The target is a DUF1810 domain-containing protein from an unclassified Clostridium, or possibly one domain of it: MKKSLDRFLIAQQNYYHDAYEELKVGKKRSHWMWFIFPQIRGLGYSNMAIYYAIESREEAENYITDPTLGHNLIEISTVLLEIKDNDAKKVMGEPDDRKLQSCMTLFDTVAPEIDVFEKVLKKFFGGERDNRTLEILQSCDHRNE

The starting design is a 63-residue minibinder: MSLYEEVFEKFGGDPLSTAASLIDIVDDLYAQGKISDEEFKEKMEVLEKEYFEALEEEEKKNQ

In silico complex, binder last:
């Protein structure tokens, strides 16, 4: 079953402004990780994690090239660079810190020309990528589709 | 202080964010192999119900 990017557009209409403003002041006050910093399919098992999972490399490429979703991801990732604290656990909490690493790894891999994702990885994670995300993407690259 | 109370306090007493965060905490424990399939199913059934109840209440406040 193929989901559409509309699930992200709809959720972000309601919550993107909150996510942006919270990170701008350095205080995550609400939960919006699933649809603001989405992860590749295969990492989460809850119904909500599955619903908002990025289904493939192709969907990640479509996400980052979408004029609204791509813009928002770059913008909110840039806000993360402006936060003085470099400790992802303090800024995001657990497990949201690892979800952030997974999201940044995904988009750094599919859109390496966009530098903000690597910068976030360097700032918060010492440049370490999420190995599970890379393994899933390598699996997709070797499949016949 | 219980895990629920810690998360509730972190999000300023917001039940929607509390339920969503607990869903992700339980999901992460399951992904790490730290809880069984049965424990995951039991916890998630409760938490997802709480999440959608809280979401419904949020939508009522915006009317």
């Amino acid at each position: 079953m193929k989901k559409s990017l509309d699930r992200f557009l709809i959720a972000q209409q309601n919550y993107y402004h909150d996510a942006y403003e919270e990170l701008k002041v350095g205080k995550k006050r609400s939960h919006w990780m699933w649809f603001i910093f989405p992860q590749i399919r295969g990492l989460g098992y809850s119904n909500m994690a599955i619903y908002y999972a990025i289904e493939s490399r192709e969907e990640a490429e479509n996400y980052i090239t979408d004029p609204t979703l791509g813009h928002n991801l770059i913008e909110i990732s840039t806000v993360l660079l402006e936060i003085k604290d470099n400790d992802a656990k303090k800024v995001m909490g657990e497990p949201d810190d690892r979800k952030l690493q997974s999201c940044m790894t995904l988009f750094d891999t599919v859109a390496p020309e966009i530098d903000v994702f690597e910068k976030v990885l360097k700032k918060f994670f010492g440049g370490e990528r999420d190995n599970r995300t890379l393994e899933i993407l390598q699996s997709c690259d070797h499949r016949n589709e | 202080m219980s895990l629920y109370e810690e998360v509730f306090e972190k999000f300023g007493g917001d039940p929607l964010s509390t339920a969503a965060s607990l869903i992700d905490i339980v999901d992460d424990l399951y992904a790490q192999g730290k809880i069984s399939d049965e424990e995951f199913k039991e916890k998630m059934e409760v938490l997802e119900k709480e999440y959608f109840e809280a979401l419904e209440e949020e939508e009522k406040k915006n009317q």

The site includes a target loop bearing K28, R29, S30, H31 and W34, a stretch from G44 to A49, and a largely charged patch from G93 to K99. The binder presents its second helix across all three, with further contacts from the first and third helices. Every structure here is model-generated, and every effect on binding is computed from those structures rather than measured. Each mutant is compared with the parent, the best design up to that point.

## Mutant 1: positions 20 and 27

Changing A to L at position 20 and D to Q at position 27 makes predicted affinity fall sharply. In the parent's second helix, A20 nestles against target H31 and W34, while D27 hydrogen-bonds to the backbone of target Y45 and S46. The model cannot place the mutant reliably. Leucine may crowd a small space, or glutamine may suit the backbone less well than a short, charged acceptor.

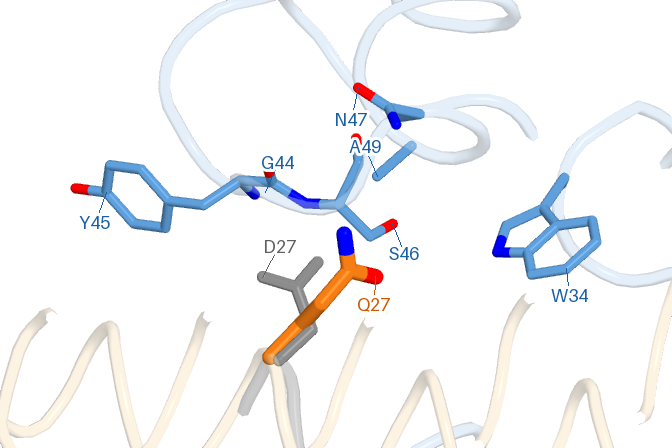
D to Q at position 27, laid onto the parent's pose near target G44, Y45 and S46, with the old side chain gray, the new one orange and target residues blue. Each close-up shows one of several predicted models, with close polar atoms joined by dashes; a bond that most other predictions lack is treated as absent in the text.

## Mutant 2: positions 25 and 48

With I to E at position 25 and E to S at position 48, the binder is less likely to bind, by the model. Position 25 only grazes target E94 and P95 either way. In the third helix, E48 hydrogen-bonds to the side chain and backbone of target N47, which serine seems too short to reach. Binder F52 also loses touch with target M48.

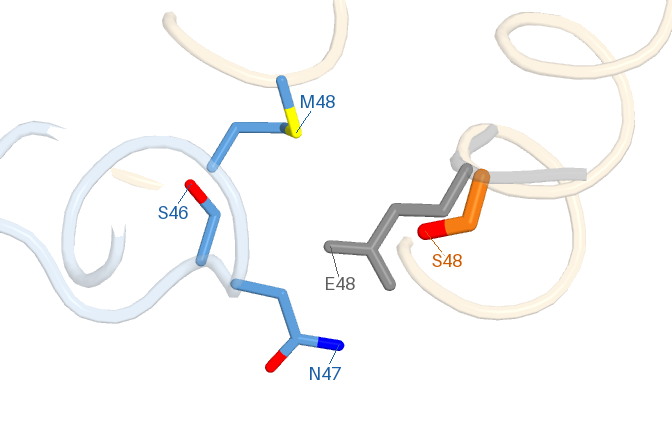
E to S at position 48, with target S46, N47 and M48.

## Mutant 3: positions 27 and 28

The edits are D to S at position 27 and D to N at position 28, and predicted affinity drops steeply. They remove the carboxylates that engage the target's Y45 and S46 backbone and form a salt bridge with its R98. No dependable pose emerges, so the cost of each is unknown.

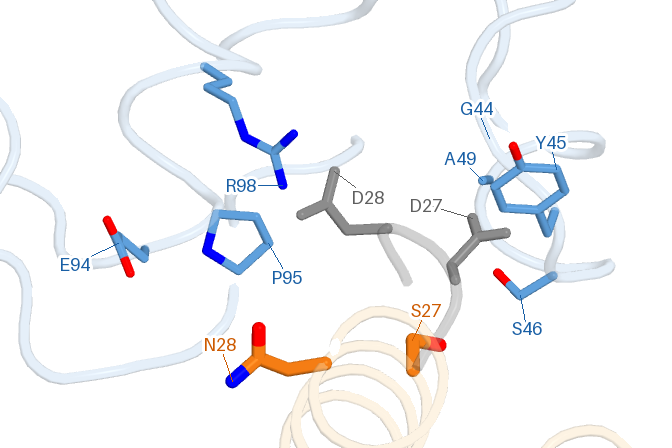
D to S at position 27 and D to N at position 28, with target Y45, S46, P95 and R98.

## Mutant 4: positions 10 and 16

K to R at position 10 and L to V at position 16 raise predicted affinity. In the first helix, R10 keeps lysine's faint contact with target M92 and G93 and also brushes K28. V16, like leucine, just reaches target Y15, to which binder E58 gains a hydrogen bond. These small shifts do not clearly explain the gain. Both edits carry forward into the new parent.

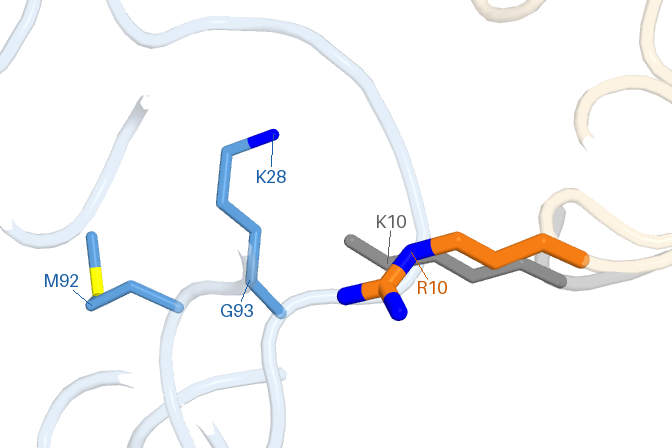
K to R at position 10, with target K28, M92 and G93.

## Mutant 5: positions 20 and 21

After A to G at position 20 and S to Q at position 21, predicted affinity rises. G20 gives up alanine's contacts with target H31 and W34, but its backbone hydrogen-bonds to H31. Where serine only skimmed H31, Q21 lies against it and hydrogen-bonds to target K28 and the backbone of E94. A long amide that both donates and accepts hydrogen bonds plausibly suits this gap between loops, though the edits share the credit. Binder E58 loses its bond to target Y15. This mutant becomes the parent.

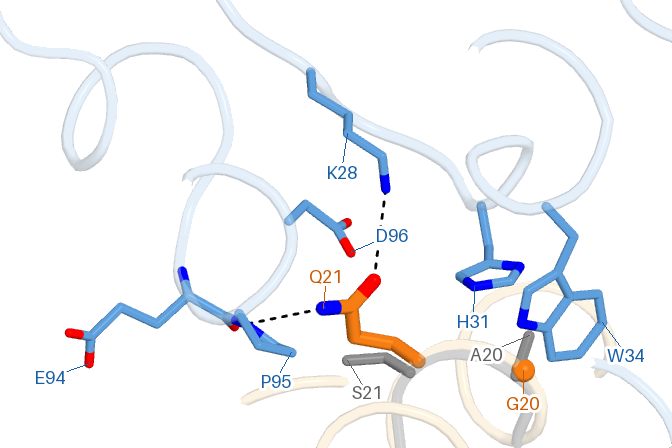
S to Q at position 21 and A to G at position 20, with target K28, H31, W34 and E94.

## Mutant 6: positions 12 and 29

G to N at position 12 and L to M at position 29 leave predicted affinity about level. Neither the loop position 12 nor the helical position 29 has lasting contact with the target, before or after. The parent stays.

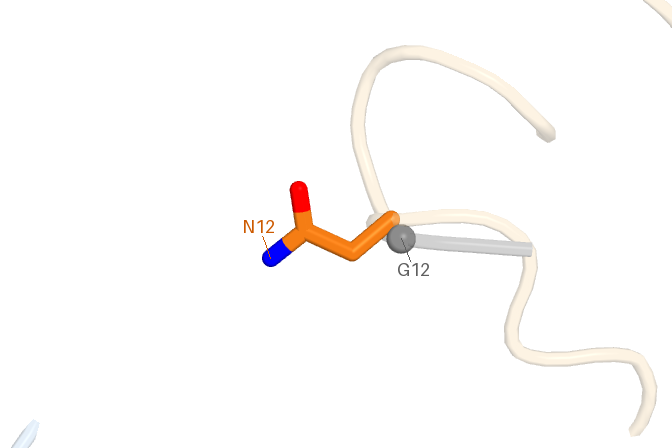
G to N at position 12, with no target residue close enough to draw.

## Mutant 7: positions 29 and 42

Pairing L to M at position 29 with E to R at position 42 makes little difference to predicted affinity. Even the charge reversal in the third helix goes unnoticed, presumably because neither position engages the target. Neither edit is kept.

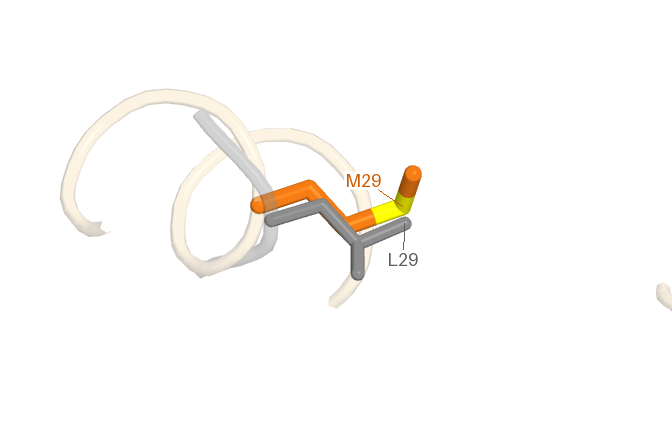
L to M at position 29, with no target residue near enough to show.

## Mutant 8: positions 11 and 21

Predicted affinity falls with F to Y at position 11 and Q to L at position 21. Y11 still rests against target R29 and S30 and adds a hydrogen bond to K28. Leucine, however, cannot reproduce Q21's bonds to target K28 and E94, and only grazes H31. That loss probably outweighs the new bond.

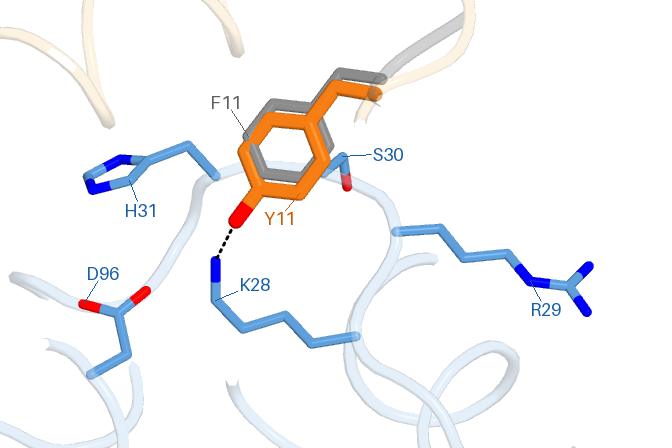
F to Y at position 11, with target K28, R29 and S30.

## Mutant 9: positions 21 and 28

This mutant has Q to Y at position 21 and D to E at position 28, and the model finds it less likely to bind. E28 preserves the contact with target P95 and the salt bridge to R98, and binder E58 regains its bond to target Y15. Y21 makes none of glutamine's hydrogen bonds, which is the clearest visible loss.

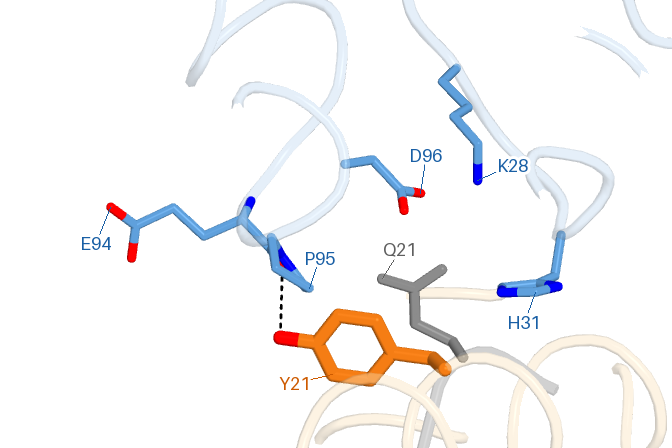
Q to Y at position 21, with target K28, H31 and E94.

## Mutant 10: positions 25 and 28

I to Y at position 25 and D to W at position 28 lower predicted affinity. Y25 has only a glancing contact with target P95. W28 spreads over target E94, P95 and R98 but cannot form the salt bridge, suggesting that extra surface is a poor substitute for charge pairing here.

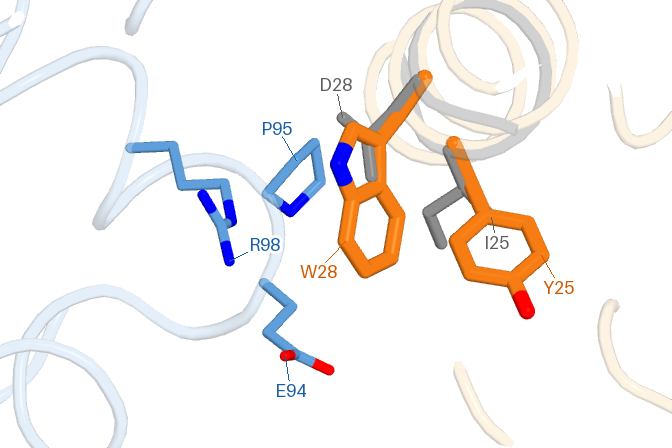
D to W at position 28 and I to Y at position 25, with target E94, P95 and R98.

## Mutant 11: positions 21 and 30

With Q to H at position 21 and Y to Q at position 30, predicted affinity declines. Q30 still meets target Y45, though without an aromatic ring. H21 is polar, yet loses the bonds to target K28 and E94, so reach and geometry may matter as much as polarity.

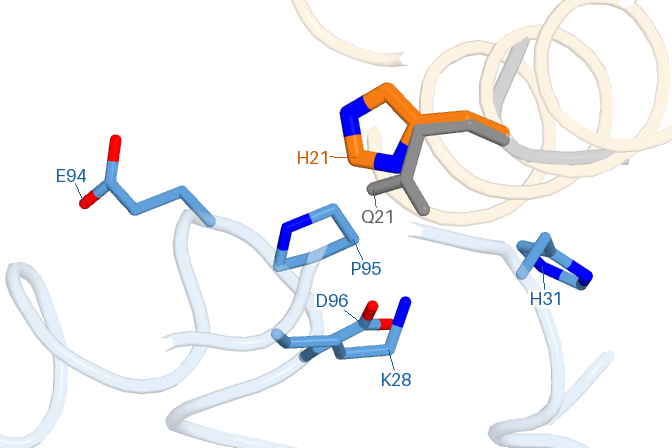
Q to H at position 21, with target K28, H31 and E94.

## Mutant 12: positions 16 and 27

V to Y at position 16 and D to Y at position 27 leave the binder far less likely to bind, by the model, which finds no trustworthy pose. In the parent, V16 is marginal, beside target Y15, whereas D27 fits against the target's G44 to S46 loop. Replacing that carboxylate with a bulky ring is the likelier cause.

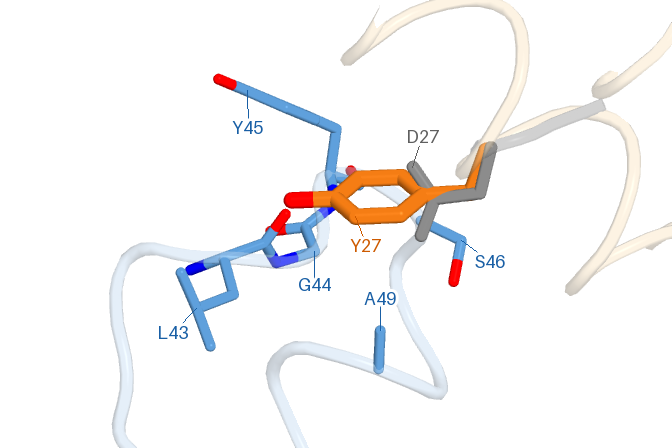
D to Y at position 27, laid onto the parent's pose near target G44, Y45 and S46.

## Mutant 13: positions 28 and 55

Combining D to E at position 28 with L to Y at position 55 reduces predicted affinity. Position 55, in the third helix, stays in faint contact with target Y15. E28 still touches target P95 but this time misses R98, so the longer acid may hold that salt bridge less reliably.

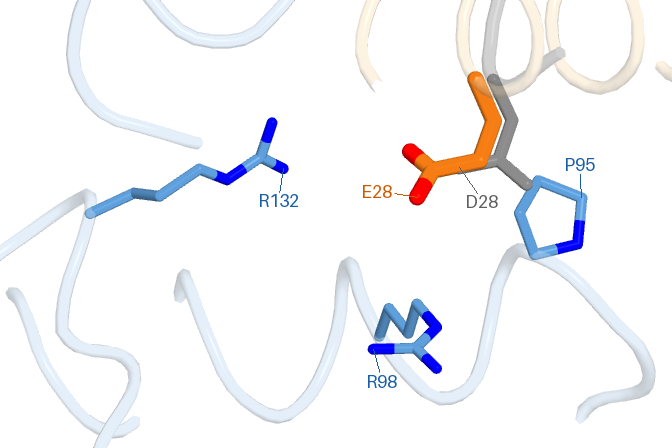
D to E at position 28, with target P95, R98 and R132.

## Mutant 14: positions 25 and 55

For I to E at position 25 with L to Y at position 55, predicted affinity is lower. Both positions keep their faint contacts, while binder Q21 slips off target H31 and binder D24 gains contact with target P95. Repulsion between E25 and target E94 is possible, here and in mutant 2, but the contacts give no firm explanation.

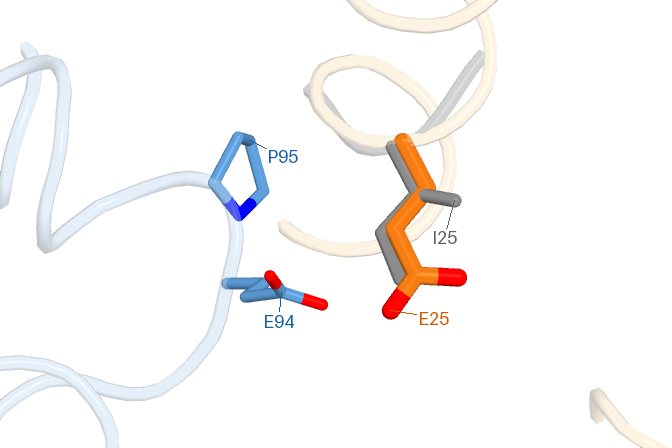
I to E at position 25, with target E94 and P95.

## Mutant 15: positions 27 and 52

D to E at position 27 and F to N at position 52 bring a fall in predicted affinity. E27 keeps the backbone bonds to target Y45 and S46, adding a bond to the S46 side chain and a salt bridge with K99. Binder E58 again bonds to target Y15. But N52 loses phenylalanine's hydrophobic contact with target M48, which may cost more than all this supplies.

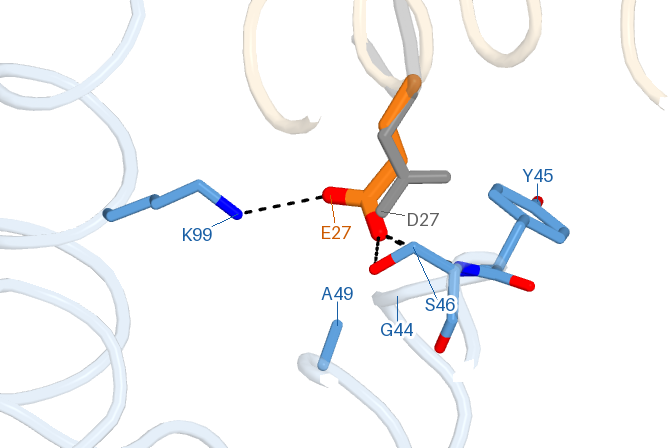
D to E at position 27, with target G44, Y45, S46 and K99.

## Mutant 16: positions 8 and 24

Predicted affinity holds roughly steady with F to A at position 8 and D to S at position 24. Position 8 is off the interface. D24 hydrogen-bonds to target H31 and W34 and pairs with K99, but sits near the like-charged D96. S24 bonds to H31 and K99, and binder D27 gains a bond to target S46. Relief from repulsion may offset the lost salt bridge and W34 contact. The parent is retained.

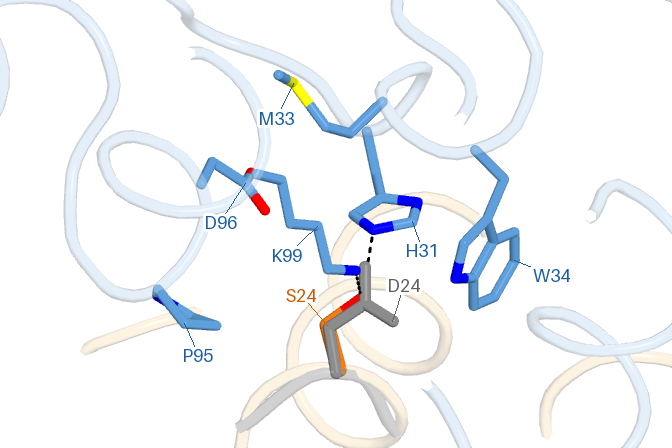
D to S at position 24, with target H31, W34, D96 and K99.

## Mutant 17: positions 24 and 51

D to F at position 24 and Y to L at position 51 cause a large fall in predicted affinity, and the pose becomes uncertain. Phenylalanine cannot make the polar bonds that aspartate or serine offers target H31 and K99. Leucine removes the ring that lies against target W34 and M48. Either could be responsible.

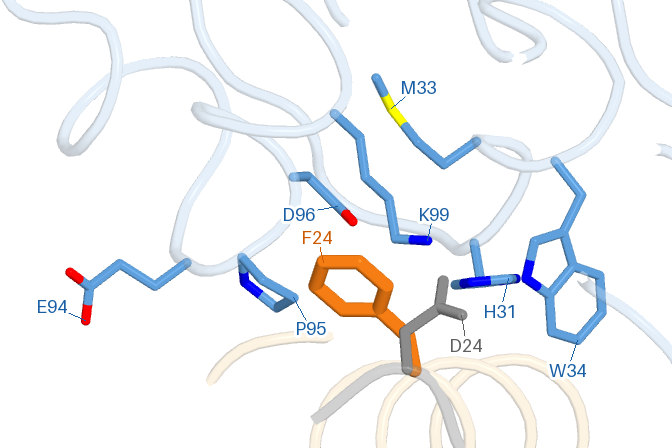
D to F at position 24, laid onto the parent's pose near target H31, W34, D96 and K99.

## What the target wants

The best design is mutant 5, with R10, V16, G20 and Q21. Its predicted affinity is far above that of the start, and its interface is modelled with confidence: MSLYEEVFERFGGDPVSTAGQLIDIVDDLYAQGKISDEEFKEKMEVLEKEYFEALEEEEKKNQ

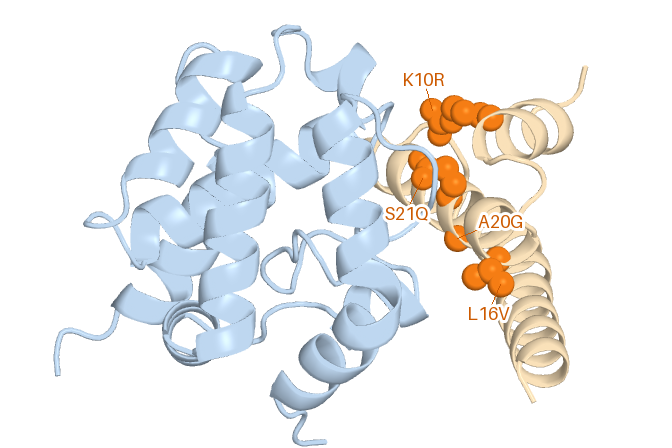
The final complex, with the target pale blue, the binder pale orange and side chains that differ from the start as orange spheres.

The predictions favor a polar face on the binder's second helix: a small residue at 20 beside target H31, glutamine at 21 linking target K28 and E94, and a compact hydrogen-bonding residue, D or S, at 24. They favor an acid at 27 for the target's Y45 and S46 backbone, and aspartate at 28 for its R98. Around this face, they favor keeping binder E48 for target N47, and aromatics at 51 and 52 against target W34 and M48.

Binder R10 and V16 are favored as a pair, while positions 8, 12, 29 and 42 appear tolerant. The designs to avoid, by the model, put bulky rings at 21, 24, 27 or 28, or remove the charge at 27 or 28. Since all edits come in pairs, these preferences for single positions remain inferences.